A nanobody against an XRE family transcriptional regulator

The binder covers a surface of short helices and loops, where exposed hydrophobic side chains lie among acidic ones, extending to the end of the target chain. The target is an XRE family transcriptional regulator from Thermodesulfobacteriota, possibly one domain of it. All structures and outcomes here are computer predictions, with nothing measured.

Target sequence: MCGEIRAQNATSEDDIQRLAAFHRRLVSGEEETFPAEVADRLLAGEHPVRVLRSHRGMTLQQVADACGVTNSHISQIEKGKRSMSTELLKKMAEALRVDAELLL

Starting nanobody, numbered sequentially rather than by an antibody scheme: QVQLVESGGGLVQAGGSLRLSCAASESISSFKMMGWFRQAPGPEREFVATIFRASGSTYYRNSVKGRFTISRDNAKNTVYLQMNNMKPEDTAVYYCAATRRIPGEPSGYKGYWGQGTQVTVSS

The predicted pose of the binder on its target:
Amino acid sequence: MCGEIRAQNATSEDDIQRLAAFHRRLVSGEEETFPAEVADRLLAGEHPVRVLRSHRGMTLQQVADACGVTNSHISQIEKGKRSMSTELLKKMAEALRVDAELLL
Amino acid sequence: QVQLVESGGGLVQAGGSLRLSCAASESISSFKMMGWFRQAPGPEREFVATIFRASGSTYYRNSVKGRFTISRDNAKNTVYLQMNNMKPEDTAVYYCAATRRIPGEPSGYKGYWGQGTQVTVSS
């Protein structure tokens, strides 16, 4: 009974669906538009990678793993102390599921 | 100092059109993105439209898509918002905003806001 109740818990499935819906809206602009929070942080001068990674709920390690680089590498990029190569930019855009231009 | 100055606001009847302008004190080619936000009576500011420097890609709030068009004129250092088929719910103060990369800033980026222009749509 407890396992069936936990197996019927839709919270983690709902979280996955919310993340996917957010990515689709951010990329396509077809549903709820560009979230005000993301726009506000970008306009406050935060690095786009930090803003979008935070909004995706991803850790530095998750992004680093997806891109084949270290946590320190991603951290330095987010602090504006290190730039992204064209290759890393493409991997980052894929990992964060956004248009690469949002990260420049 | 970078300044963004909005103009073109005013009173318009439902179904009418207005064009907002945002003149920048520097070349707009230096900004990564520019856009329009609005704040209706109440605390929340909402995104309206953006345009990106490199690709010219545009993004819109769903409720304005097909009615509003963001565009730019690099020679005039100006970004525009053409608002057609306006509705009472479009009533708000409209703000121009921009961000760009500046080496030496804590994150490497800096954002700028205009002072806003009132748009009122009467029924």

Initially, the binder's M33, F37, A97 and T99 cover the target's A39, L42 and L43. Its K32 and CDR2 loop meet the target's E101, L102 and L104, while CDR3 runs along G45 to P48. Each variant is compared with the parent sequence, the best design so far.

With S57->R + P106->G + S107->T, predicted binding is stronger. In CDR2, S57 only grazes the target's E101, whereas arginine forms a salt bridge with D99. In CDR3, position 106 stays at the fringe near the target's K79, and T107 keeps the serine's hydrogen bond to the G45 backbone and its contact with E46 and H47. The charge pair is a plausible cause, but no swap is isolated. All three enter the parent sequence.

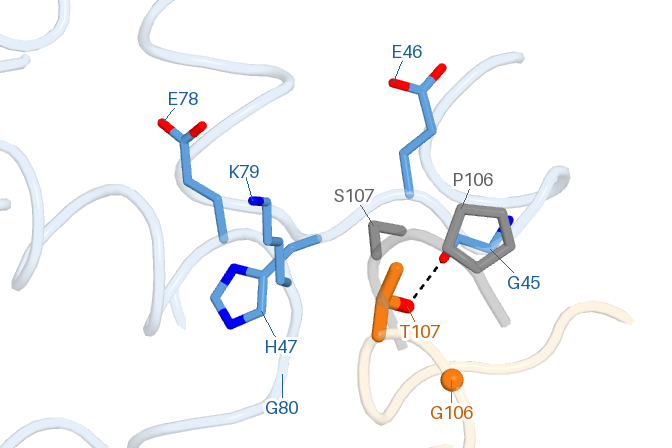
S107->T and P106->G near target G45 to H47 and E78 to G80, with old side chains gray, new ones orange and target residues blue. Here and below, any dashes link polar atoms that lie close in one sampled model; the text goes by what most predictions agree on, which may be fewer bonds.

M33->Q in CDR1 is less likely to bind, by the model. Methionine rests against the target's L43, while glutamine only brushes L42 and L43, and the binder's K32 loses its hydrogen bond to the L102 backbone. A polar amide is probably a poor partner for these leucines.

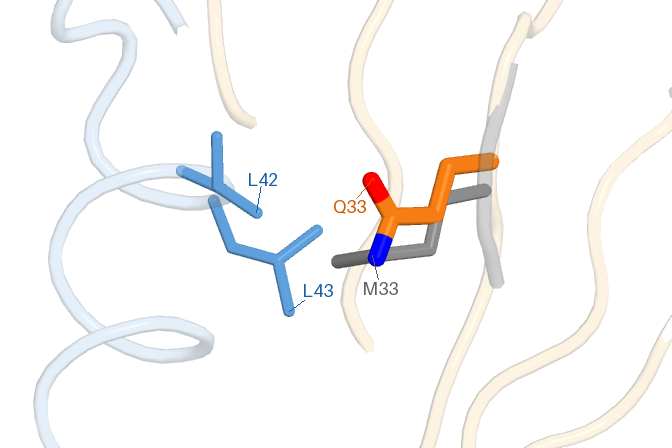
M33->Q beside target L42 and L43.

Y109->R in CDR3 weakens predicted binding. Tyrosine lies against the target's H47, P48 and L104. Arginine contacts G45, H47 and P48 and hydrogen bonds to the L104 backbone, but no longer packs against L104. The pose shifts and the binder's M33 comes away from L43, so the loss may extend beyond the ring itself.

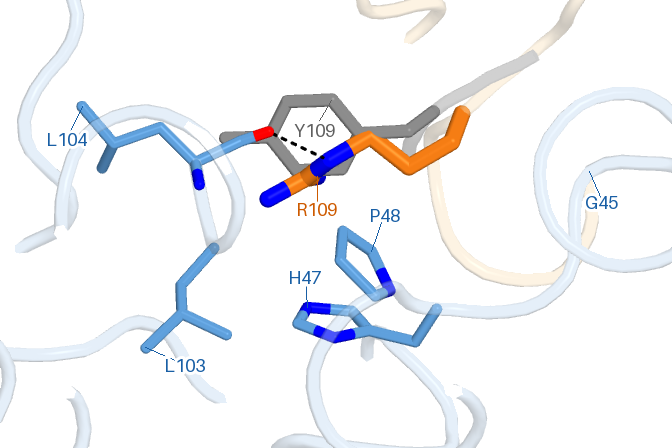
Y109->R near target G45, H47, P48 and L104, with the old binder laid onto the new pose.

S55->T in CDR2 leaves predicted binding about the same. Both hydroxyls hydrogen bond to the target's E101, and threonine adds some packing there without evident benefit. The parent sequence keeps serine.

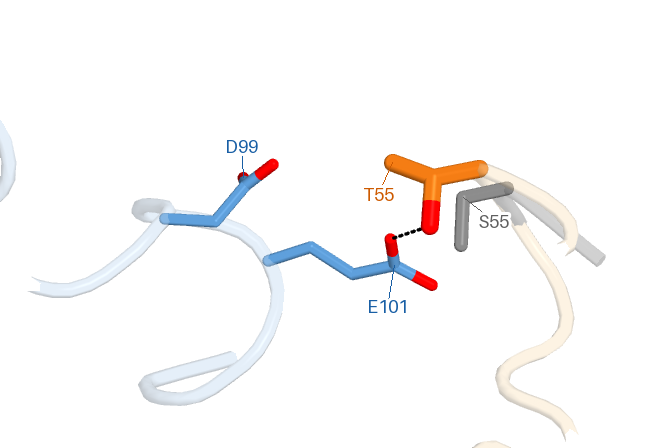
S55->T with target D99 and E101.

For G106->A, predicted binding is weaker. Either residue makes only glancing contact with the target's K79 and G80, so the contacts do not explain the result. The pose shifts, which may reflect a CDR3 shape that depends on glycine's flexibility.

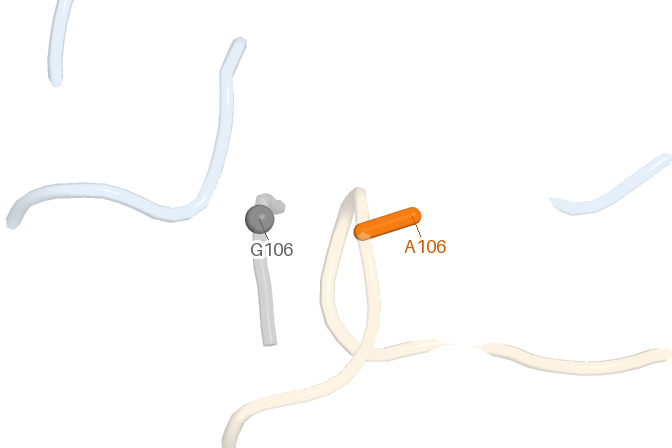
G106->A, with no target residue close enough to be drawn.

A54->L makes the design more likely to bind, by the model. In the parent sequence, this CDR2 alanine hardly reaches the target's E101. Leucine packs against it, and the backbone at 54 hydrogen bonds to it, as it did in the starting design. Glutamate has a nonpolar stem, and a larger side chain resting there may steady the loop. L54 is carried forward.

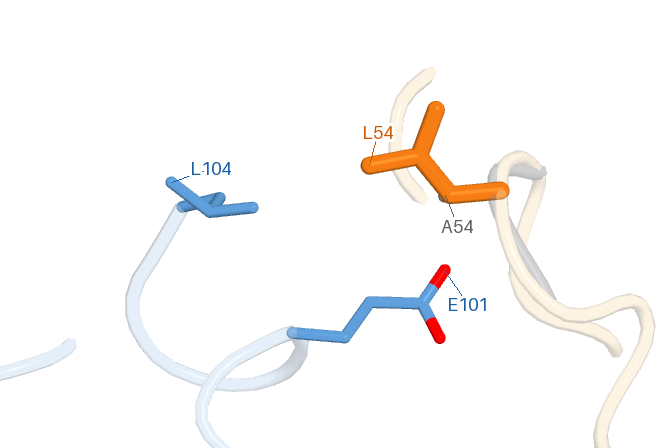
A54->L near target E101 and L104, with the old binder laid onto the new pose.

Predicted binding is far weaker with R53->M + A97->P + Y109->E. In CDR2, position 53 goes from slight contact with the target's E101 to no consistent contact, while in CDR3 proline still meets L43. E109 retains G45 and P48 but loses H47 and L104, including the backbone hydrogen bond. The binder's K32 and L54 also lose hydrogen bonds to E101, and K32 stops packing against L104. Removing a positive charge and adding a negative one may suit this acidic surface badly, though the blame cannot be divided.

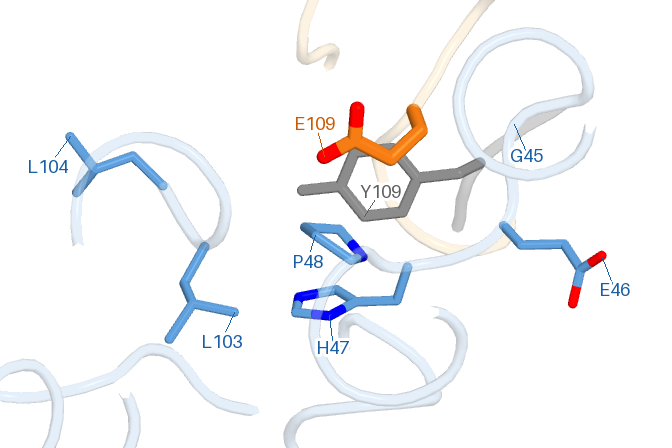
Y109->E among target G45 to P48, L103 and L104.

The G111->Q variant is less likely to bind, by the model. This CDR3 glycine scarcely touches the target's L43, whereas glutamine hydrogen bonds to its backbone and contacts L43 and A44. The binder's T99 gains hydrogen bonds to the L42 and L43 backbones, and its F37 trades A39 for D40. However, the binder's T107 loses H47 and its W113 loses L43. The new polar contacts apparently fail to repay the disturbed packing.

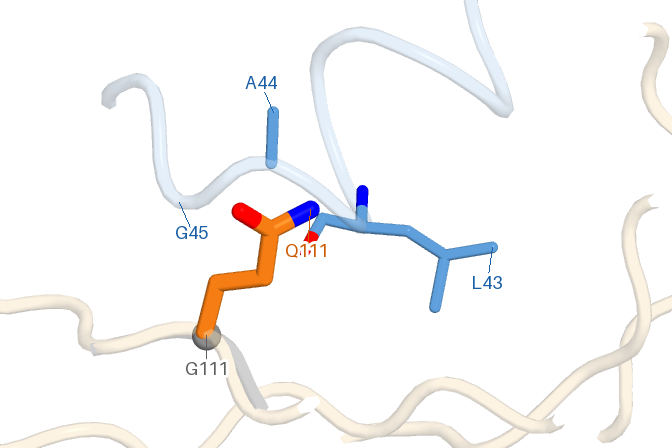
G111->Q near target L43, A44 and G45, with the old binder laid onto the new pose.

G108->R also gives weaker predicted binding. Neither residue holds a contact with the target, but the neighboring T107 gives up its hydrogen bond to the target's G45 and engages G80 instead. The effect is probably indirect, through the shape of CDR3.

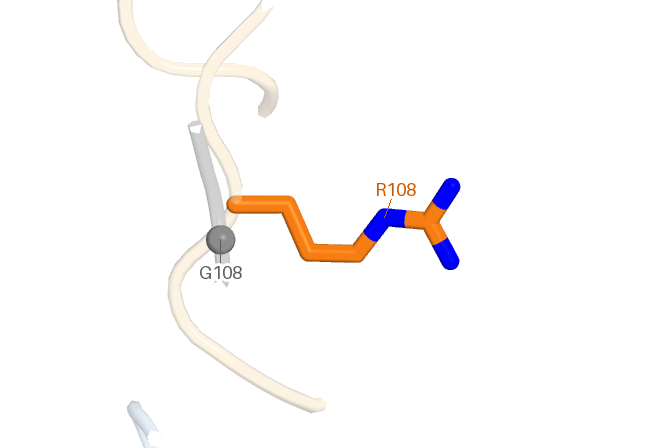
G108->R, with no target residue near enough to show.

When M33->Q is made in the parent sequence carrying L54, predicted binding is again weaker. Methionine here covers the target's L42 and L43, and glutamine keeps only L43. The binder's F37 gains contact with D40, but its K32 loses a hydrogen bond to the E101 backbone. In both backgrounds, glutamine reduces leucine contact and disturbs K32.

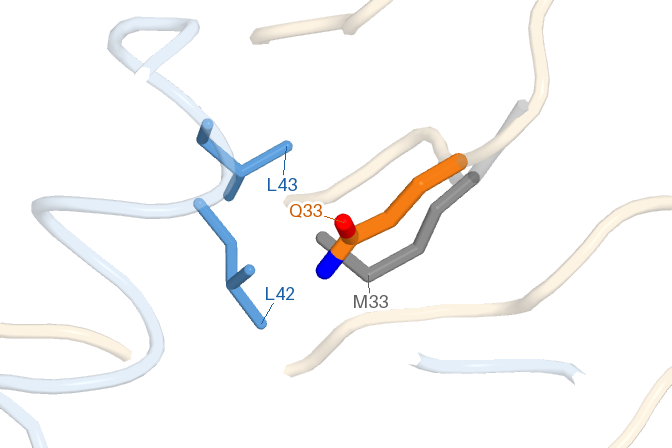
M33->Q with target L42 and L43.

Y109->R in this same parent sequence makes predicted binding far weaker. Arginine preserves the contacts with the target's G45, H47 and P48 and the hydrogen bond to the L104 backbone, yet again lacks the packing against L104. The binder's K32 loses its bond to the E101 backbone, while L54 picks up the target's Q17. Keeping the hydrogen bond at 109 seems insufficient without the ring.

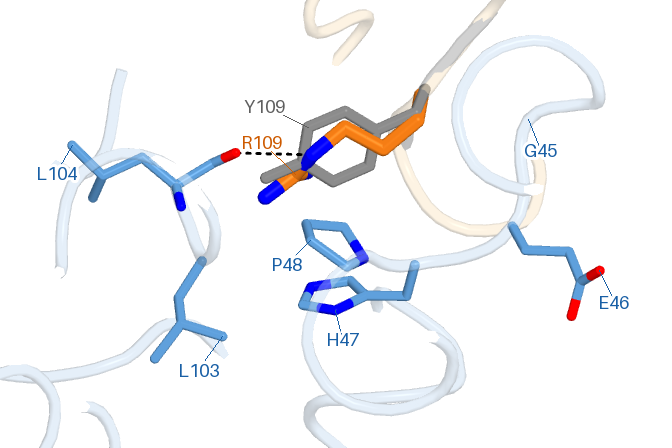
Y109->R near target G45 to P48 and L104, with the old binder laid onto the new pose.

L54->Y is about as likely to bind as the parent sequence, by the model. Tyrosine keeps leucine's backbone hydrogen bond and packing with the target's E101 and also reaches L104. The position seems to accept either bulky side chain, and leucine stays.

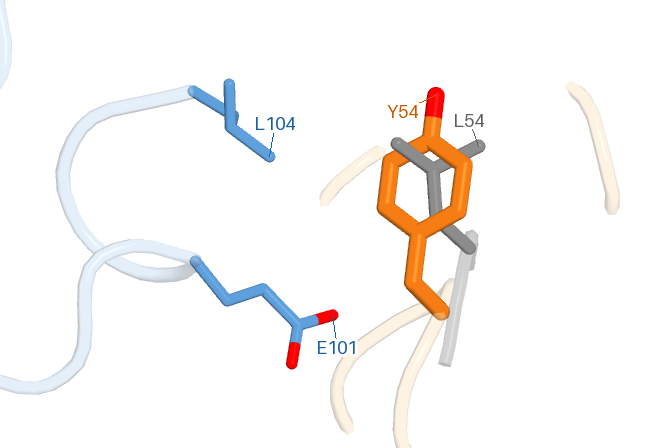
L54->Y beside target E101 and L104.

A97->P on its own weakens predicted binding. Both residues contact the target's L43, but the binder's Y109 loses its hydrogen bond to the L104 backbone, while F37 gains D40. Proline lacks a backbone NH and may distort the strand leading into CDR3.

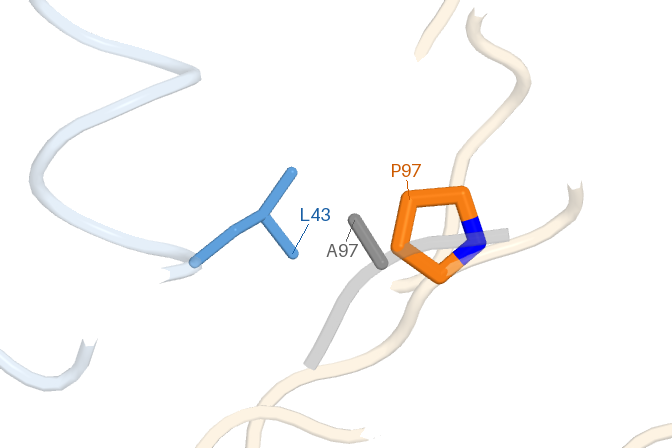
A97->P next to target L43.

With Y109->M, the design is less likely to bind, by the model. Methionine keeps the target's G45 and P48 but loses H47, L104 and the backbone hydrogen bond. Hydrophobicity alone apparently cannot replace a broad ring with a hydroxyl at its tip.

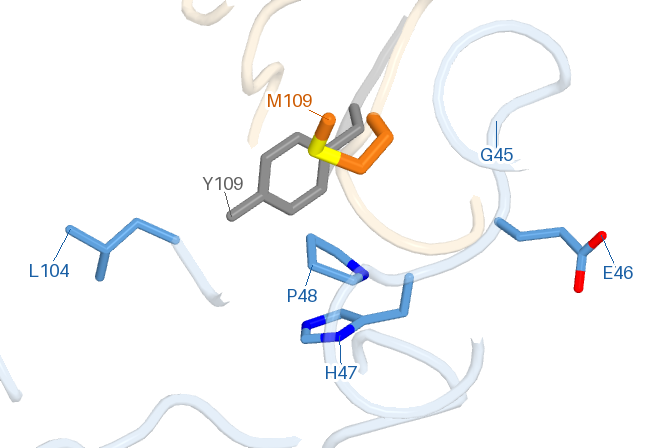
Y109->M near target G45 to P48 and L104, with the old binder laid onto the new pose.

T99->V in CDR3 strengthens predicted binding. Threonine contacts the target's L43, and valine contacts both L42 and L43. The swap exchanges a hydroxyl for a methyl at nearly constant size, which likely suits the leucine patch better. V99 joins the parent sequence.

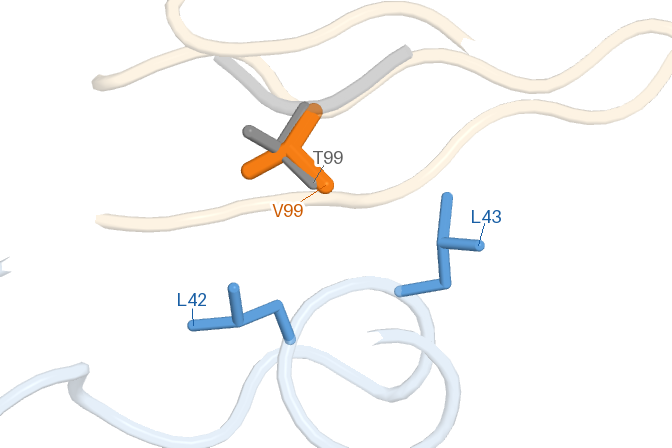
T99->V beside target L42 and L43.

Predicted binding is weaker for Y59->L in CDR2. Both residues lie against the target's F34, but the binder's M33 loses L43 and its V99 loses L42, although Y109 gains G45. The aromatic ring may help seat the binder over the leucines.

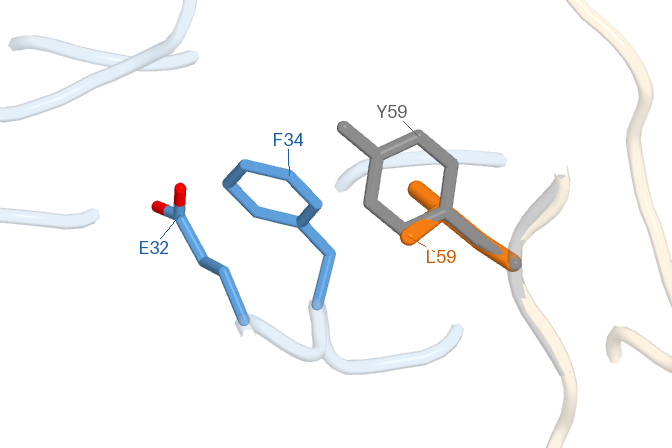
Y59->L near target E32 and F34, with the old binder laid onto the new pose.

L54->D + S55->T + Y109->L is far less likely to bind, by the model. In the parent sequence, L54 and S55 hold the target's E101 and Y109 covers H47, P48 and L104. The variant cannot be placed reliably, so its contacts are unknown. S55->T alone was neutral earlier, which points tentatively to an aspartate facing E101, the loss of the tyrosine, or both.

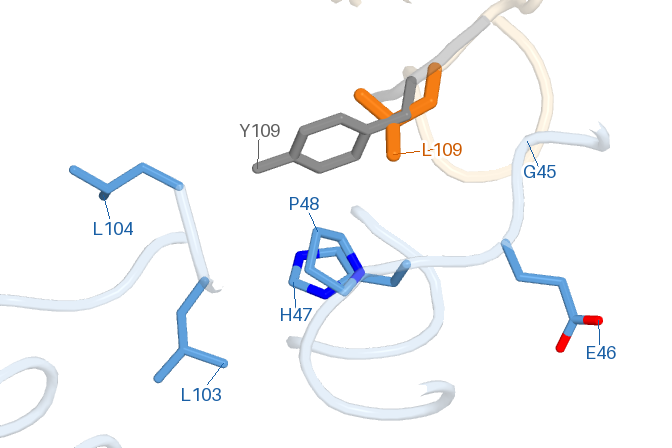
Y109->L with target G45 to P48, L103 and L104.

The best design overall carries A54->L + S57->R + T99->V + P106->G + S107->T. Its predicted binding is far stronger than that of the start, and its modelled interface is confident.

Final sequence: QVQLVESGGGLVQAGGSLRLSCAASESISSFKMMGWFRQAPGPEREFVATIFRLSGRTYYRNSVKGRFTISRDNAKNTVYLQMNNMKPEDTAVYYCAAVRRIPGEGTGYKGYWGQGTQVTVSS

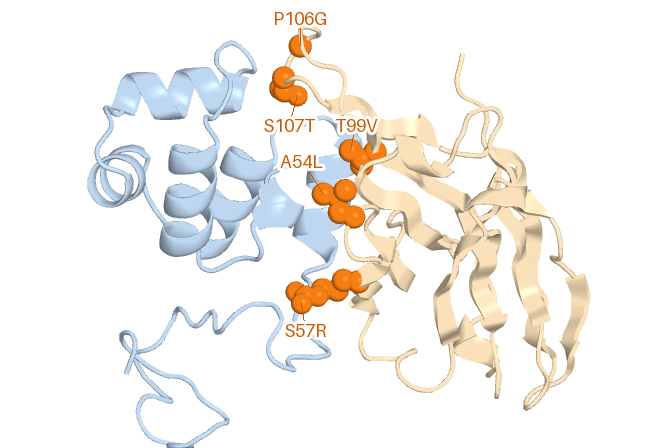
The final complex, with the target pale blue, the binder pale orange and side chains that differ from the start as orange spheres.

The predictions favor nonpolar cover for the target's L42 and L43, supplied by the binder's M33, A97 and V99 with framework F37 and W113. They favor tyrosine at binder position 109, against the target's H47, P48 and L104, and at 59, which joins F47 and F52 around the target's F34.

At the target's E101, the model favors a bulky leucine or tyrosine at binder position 54 and a small hydroxyl side chain at 55, with K32 bonding to the backbone of the target's E101, L102 and L104. The binder's R57, R45 and K65 pair with the target's D99, D40 and E32 respectively, though none was tested alone. The predictions argue against glutamine at binder position 33, proline at 97, replacing either tyrosine at 59 or 109 with the nonaromatic residues tried, and adding side chains at the CDR3 glycines 106, 108 and 111, even where that creates new contacts.